The target was large ribosomal subunit protein uL29 from the Terrabacteria group.

Target sequence: MEALLQLDHDGLAEELESAHRELFNLRFQASTSQLTDISELKKARRQIARIKTLIRTRELEEEGNVGISIEE

Starting nanobody, numbered sequentially rather than by an antibody scheme: QVQLQESGGGSVQAGGSLTLSCAASGYTSNILMMGWFRQAPGKENEGVAAIDVKRGSTTYADSVKGRFTISRDNAKDTVYLRMNSLKPEDTAIYYCASNALVPGTYDEEEYWGQGTQVTVSS

Computed backbone of the complex, before any changes:
Amino acid sequence: MEALLQLDHDGLAEELESAHRELFNLRFQASTSQLTDISELKKARRQIARIKTLIRTRELEEEGNVGISIEE
Amino acid sequence: QVQLQESGGGSVQAGGSLTLSCAASGYTSNILMMGWFRQAPGKENEGVAAIDVKRGSTTYADSVKGRFTISRDNAKDTVYLRMNSLKPEDTAIYYCASNALVPGTYDEEEYWGQGTQVTVSS
Repeated sequence: MEALLQLDHDGLAEELESAHRELFNLRFQASTSQLTDISELKKARRQIARIKTLIRTRELEEEGNVGISIEE
Repeated sequence: QVQLQESGGGSVQAGGSLTLSCAASGYTSNILMMGWFRQAPGKENEGVAAIDVKRGSTTYADSVKGRFTISRDNAKDTVYLRMNSLKPEDTAIYYCASNALVPGTYDEEEYWGQGTQVTVSS
């Protein structure tokens, strides 16, 4: 979490892509019985949620400084 | 929106080879991973092979390592599954799957093809 707070928007976007790739790989391993630690799925989902929240929070703060976005 | 279309399925005798193709269309620049899953009658869907579209890294189920190869055509939005040394237990419907970011959002969606039948007889 604290490392994520230091990333700018582009860094968070890259981290989000990486987290989605990791979740896909974990789901693949689970379907082949190759995943021995099922908690990794939960951790990966939590990471994605944290990154999305940070991105959305920063976008709302930026929109509040310039204007209000209804679609977000 | 991503659409996936499989082709290349068919019937072959044990020990034979087939190559499956999966063509992606639509907003394909946002695809992250592509892969193959299979489902035999009365069994659970299982992963076969996957590839990271940008990085090129691959993952295989233990049951197909050394026999199957997943690859991507650099000039096309197409992935291939080359299947060698086929066994009767490889008989299944093979589905292409991918995930992609929705353009302009932070949301991810998964896409599936309609499937292609592979039948391996003794």

All structures and effects on binding described here were inferred from computer predictions, not measured.

## Candidate 1: positions 32 and 52

Benchmarked against the starting design, the L32W and D52E variant ranked far lower for predicted binding. The binder's Leu32, in CDR1, had rested against the target's Glu17, His20 and Arg21, while Asp52, in CDR2, had formed a salt bridge with that arginine. The variant could not be placed reliably on the target, so there were no new contacts to read. Tryptophan's bulk was a plausible culprit, but this pair could not separate the two effects.

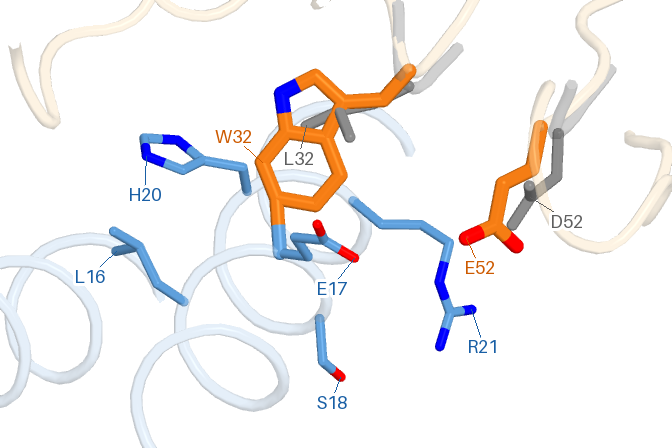
L32W and D52E near the target's Glu17, His20 and Arg21, with old side chains gray, new ones orange and target residues blue. Only one of the repeated predictions is pictured each time, with dashes for its possible hydrogen bonds; the text follows the consensus of the predictions, so the two can differ.

## Candidate 2: positions 54 and 107

Given K54A and D107H, predicted binding stayed about level. In CDR2, Lys54 had paired with the target's Glu17 while sitting near the like-charged Arg21; alanine only grazed Arg21. In CDR3, Asp107 had paired with the target's Lys52, whereas histidine found no consistent partner. These salt bridges may have been worth little, or relief of the repulsion may have offset their loss. The starting design remained the current lead.

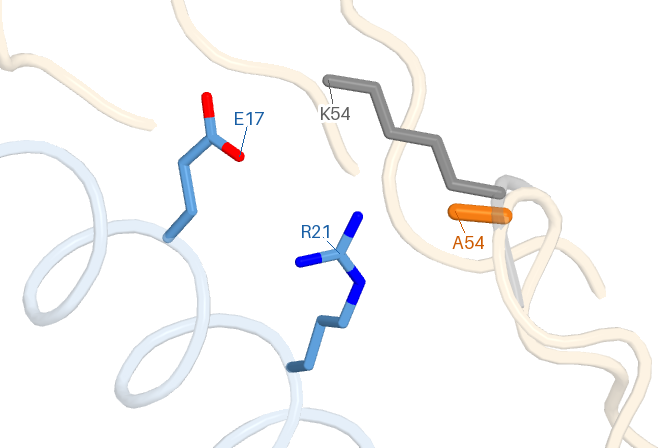
K54A beside the target's Glu17 and Arg21.

## Candidate 3: positions 33 and 98

The predicted effect of M33L with S98L was unfavorable for binding. Leu33, in CDR1, touched the target's Arg21 and Phe24 just as methionine had. In CDR3, Ser98 had brushed Phe24, but leucine made no lasting target contact. Elsewhere, the binder's Ala50 reached Phe24, and its Tyr106 lost a hydrogen bond to the target's Glu59. The leucines may have shifted the loops, though neither could be blamed individually, and both were discarded.

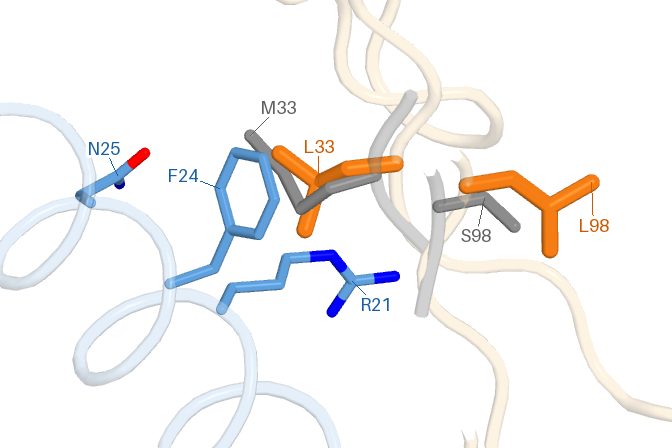
M33L and S98L with the target's Arg21, Phe24 and Asn25.

## Candidate 4: position 101

L101I produced essentially unaltered binding in the model. Leu101, in CDR3, had leaned on the target's His20, and isoleucine reached Leu16 and Glu17 as well. The broader contact brought no advantage, suggesting that either aliphatic shape served here. Leucine stayed.

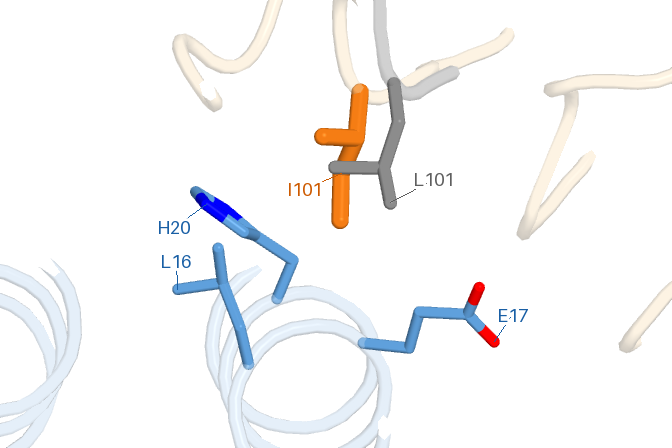
L101I against the target's Leu16, Glu17 and His20.

## Candidate 5: position 32

The L32Q variant was dropped, as it was predicted to bind the target worse. Glutamine made a hydrogen bond to the backbone of the target's Glu17 but gave up leucine's packing against Glu17, His20 and Arg21. Even charged residues offer nonpolar surface along their carbon stems, and covering that surface was probably worth more than the new bond.

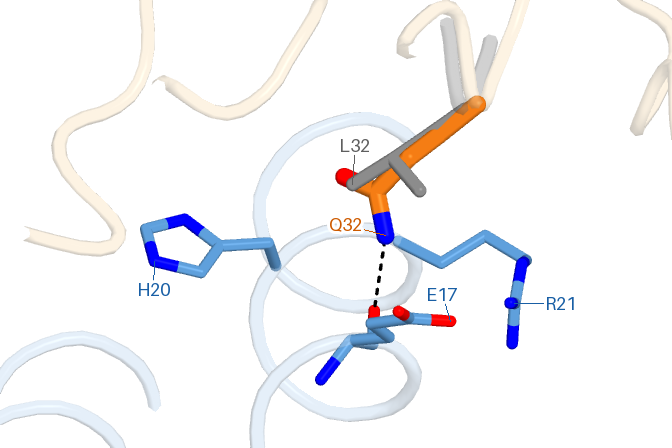
L32Q near the target's Glu17, His20 and Arg21.

## Candidate 6: position 50

The A50I variant showed improved predicted binding and became the current lead. Ala50, in CDR2, had reached only the target's Phe28, while isoleucine lay against Phe24, Asn25 and Phe28. The binder's Lys54 also settled against the target's Arg21. Phe24 and Phe28 sit one helical turn apart, forming a greasy patch that the larger hydrophobic side chain likely covered more completely.

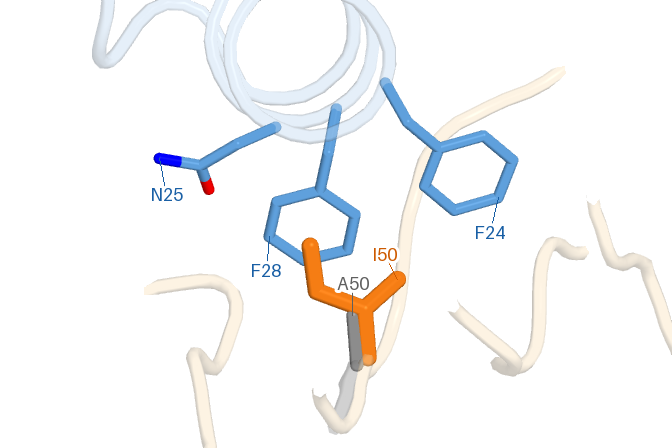
A50I facing the target's Phe24, Asn25 and Phe28.

## Candidate 7: positions 32 and 50

Compared with the current lead, the L32E and I50E variant ranked far lower for predicted binding and was rejected. The model found no dependable arrangement for the complex. Leu32 had sat against the target's Glu17, His20 and Arg21, and Ile50 against the phenylalanine patch. Burying a carboxylate is costly, and Glu32 might also have repelled Glu17, so either substitution could have done the damage.

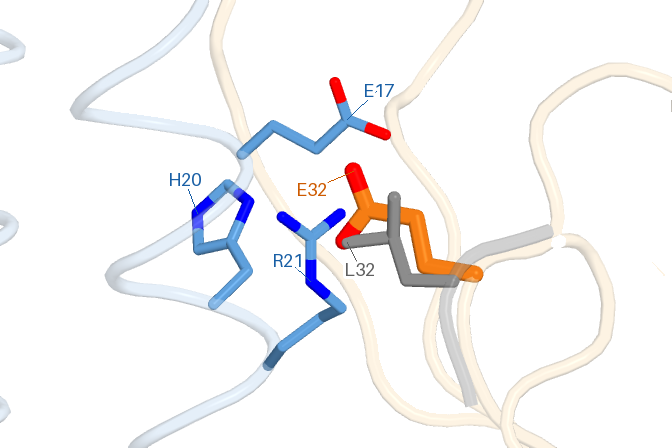
L32E with the target's Glu17, His20 and Arg21.

## Candidate 8: position 50

With I50D, predicted binding dropped, so isoleucine stayed. Aspartate still touched the target's Phe24 and Phe28 but no longer Asn25, and the binder's Glu110 stopped resting against the target's Arg27. Touching the rings was evidently not enough: a charged group there presumably gave up water without gaining a suitable partner.

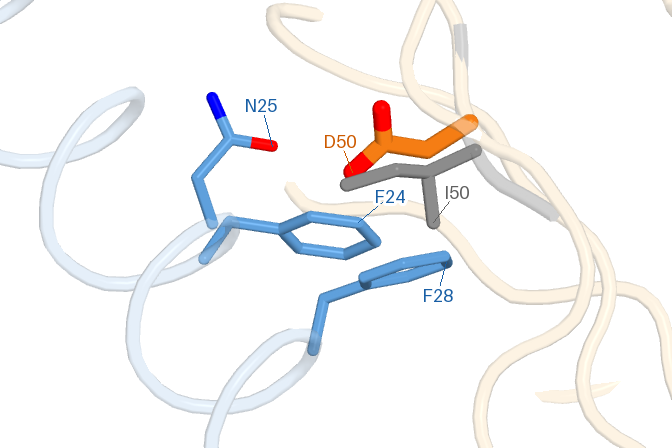
I50D beside the target's Phe24, Asn25 and Phe28.

## Candidate 9: positions 106 and 110

The computed effect of Y106L with E110T, both in CDR3, was favorable for binding, making this the current lead. Tyr106 had contacted the target's Leu16, Ile55 and Glu59, with a hydrogen bond to the last. Leucine kept Leu16 and Ile55, traded Glu59 for Lys52, and hydrogen-bonded through its backbone to His20. Thr110 gave up glutamate's salt bridge with the target's Arg27 and only skimmed Phe24 and Arg27. A compact leucine may have let the loop seat better, but the credit belonged to the pair.

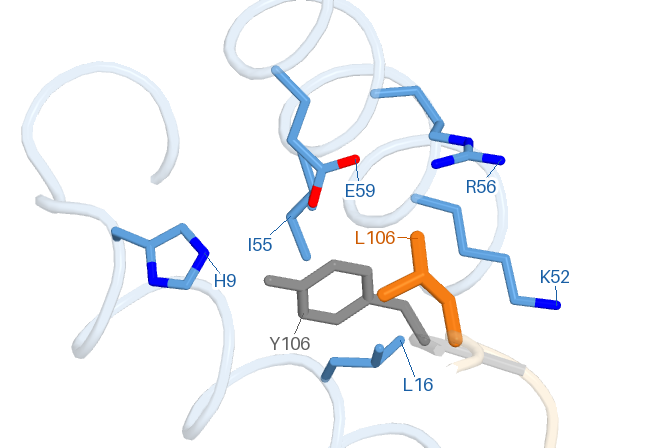
Y106L among the target's Leu16, Lys52, Ile55 and Glu59.

## Candidate 10: position 52

D52E on its own left modelled binding about the same and was not adopted. Glutamate kept aspartate's salt bridge with the target's Arg21 and also lay against that side chain. Either acid apparently suited the arginine. Although the background had changed, this pointed toward L32W as the main problem in candidate 1.

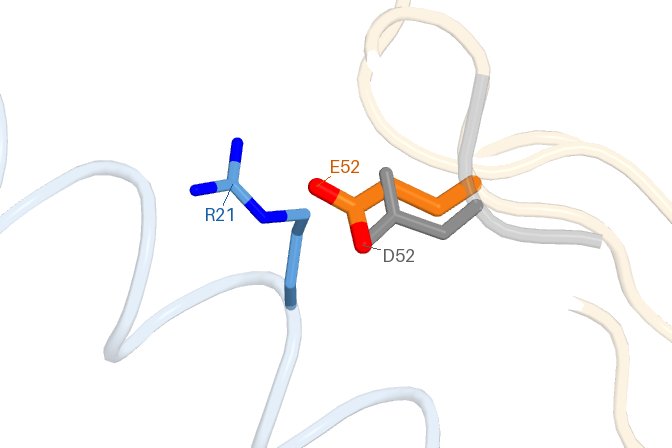
D52E next to the target's Arg21.

## Candidate 11: position 54

The K54R variant brought no predicted gain or loss, so lysine stayed. In the current lead, Lys54 made only glancing contact with the target's Arg21. Arginine formed a salt bridge with the target's Glu17 but also brought its positive charge close to Arg21, so attraction and repulsion may have cancelled.

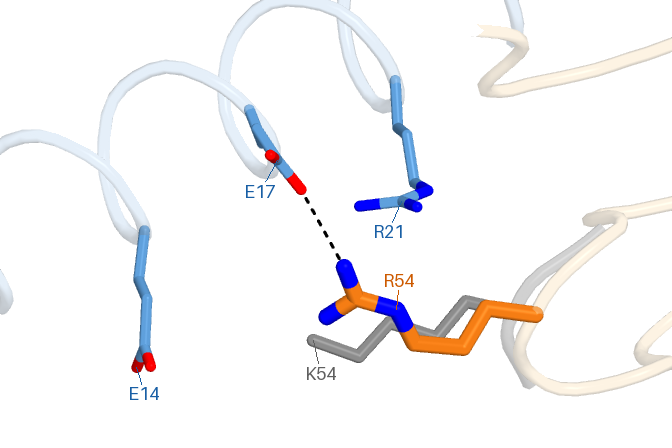
K54R near the target's Glu14, Glu17 and Arg21.

## Candidate 12: position 32

The L32F variant showed reduced binding in the prediction and was set aside. Phenylalanine met the same target residues as leucine, Glu17, His20 and Arg21, and the binder's Asp52 and Arg55 gained contact with Arg21. The contacts did not explain the decline. Taken with L32Q, it suggested that this site needed leucine's size and shape as well as its hydrophobicity.

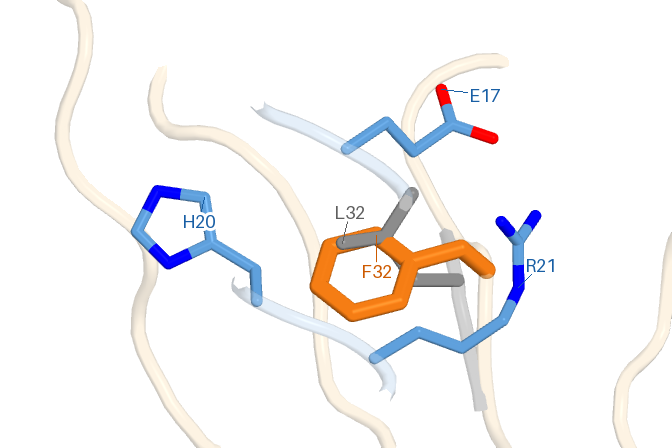
L32F against the target's Glu17, His20 and Arg21.

## Candidate 13: positions 50 and 110

Against the current lead, the I50A and T110D variant ranked lower for predicted binding and was not kept. Alanine retained the target's Phe28 but lost Phe24 and Asn25, and the binder's Leu106 lost its backbone hydrogen bond to His20. Asp110 replaced threonine's faint contacts with a salt bridge to the target's Arg27. Undoing candidate 6 was the likely cost, and whatever the bridge contributed did not cover it.

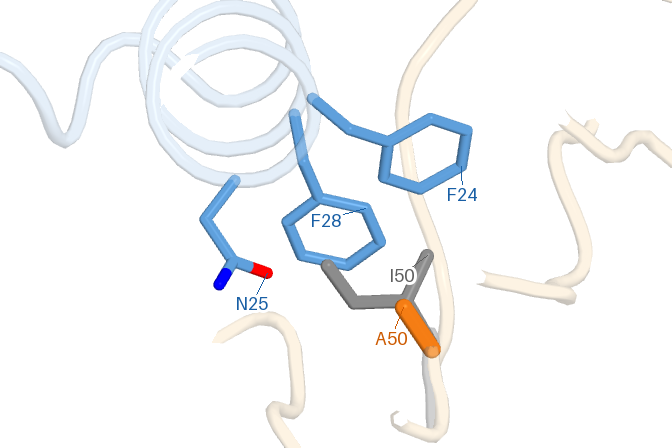
I50A with the target's Phe24, Asn25 and Phe28.

## Candidate 14: positions 32 and 106

Given L32Y and L106D, predicted binding fell steeply, and the pair was discarded. No trustworthy complex emerged. Tyrosine put another ring at position 32, where phenylalanine had already fared poorly against the target's Glu17, His20 and Arg21. Aspartate put a charge where Leu106 had met the target's Leu16, Lys52 and Ile55, a largely nonpolar contact. Both were plausible liabilities, with their shares unknown.

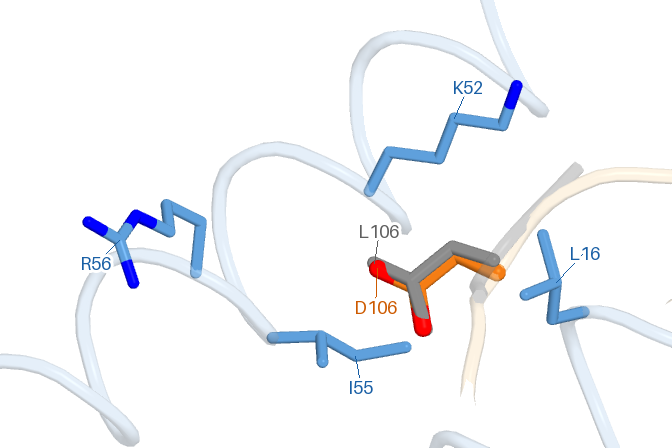
L106D near the target's Leu16, Lys52, Ile55 and Arg56.

## Candidate 15: positions 54 and 59

The predicted effect of K54D with T59M was neutral for binding, leaving the current lead in place. Asp54 formed a salt bridge with the target's Arg21, which lysine had only brushed. Met59, in CDR2, kept threonine's contact with the target's Phe28 and extended to Gln29, while the binder's Leu32 lost His20. Alanine, arginine and aspartate at position 54 had now all appeared in level candidates, suggesting a tolerant site.

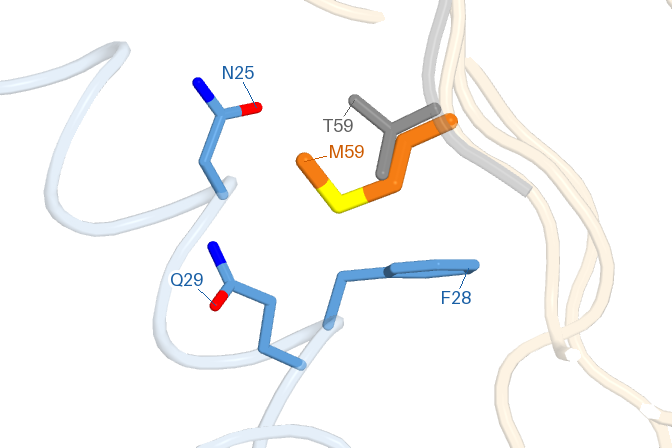
T59M beside the target's Asn25, Phe28 and Gln29.

## Candidate 16: positions 52 and 108

D52E with E108A produced tighter predicted binding, and both were kept. Glu52 again held the salt bridge and lay along the target's Arg21. In CDR3, Ala108 kept glutamate's contact with the target's His20 but lost its salt bridge to Arg27. The binder's Lys54 gained a salt bridge with the target's Glu14, while Leu32 and Leu101 came away from His20.

Because D52E alone had been neutral on this same lead, E108A appeared to make the difference, possibly in cooperation with Glu52. The contacts gave no clear reason, though a small, uncharged side chain may have been easier to accommodate beside His20.

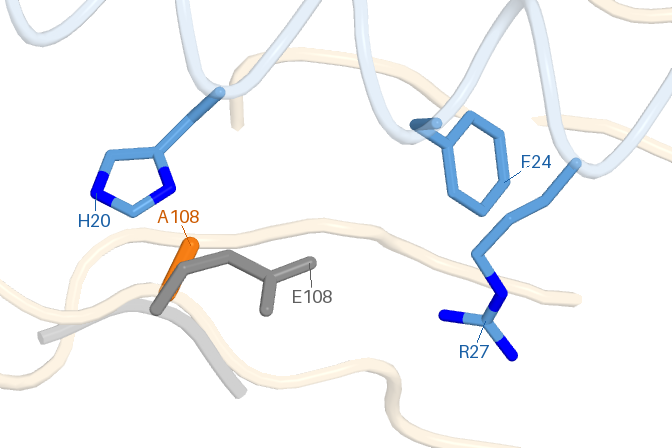
E108A with the target's His20, Phe24 and Arg27.

## The final design

Candidate 16 was the best overall, carrying A50I, D52E, Y106L, E108A and E110T. It ranked far above the starting design for predicted binding, although its modelled interface was only moderately confident.

Final sequence: QVQLQESGGGSVQAGGSLTLSCAASGYTSNILMMGWFRQAPGKENEGVAIIEVKRGSTTYADSVKGRFTISRDNAKDTVYLRMNSLKPEDTAIYYCASNALVPGTLDAETYWGQGTQVTVSS

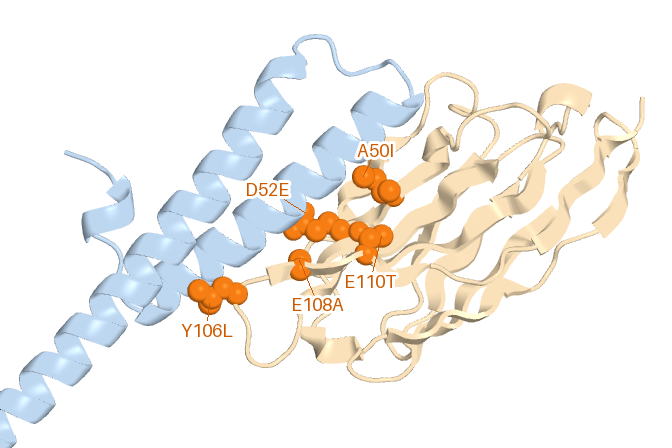
The final complex, with the target pale blue, the binder pale orange and side chains that differ from the start as orange spheres.

The predictions favored hydrophobic cover for the target's Phe24 and Phe28, where isoleucine at binder position 50 outperformed alanine and aspartate. The binder's Met33, Phe37, Thr59 and Asn99 surrounded that patch. Nearby, framework residues Gly47, Ala61 and Asp62 met the target's Ser31, Thr32 and Gln34, though these contacts were never tested.

Leucine was favored at binder position 32, against the target's Glu17 and Arg21, and position 52 accepted either acid opposite Arg21. In CDR3, the preferred combination was Leu106 against the target's Leu16, Lys52 and Ile55, with small, uncharged residues at 108 and 110. Position 101 took either leucine or isoleucine, and position 54 appeared permissive.

The predictions argued against aromatic or polar replacements for Leu32, a charge at position 50 and, less certainly, a charge at 106. They also gave little reason to chase peripheral salt bridges, since two of the improving candidates gave one up with the target's Arg27.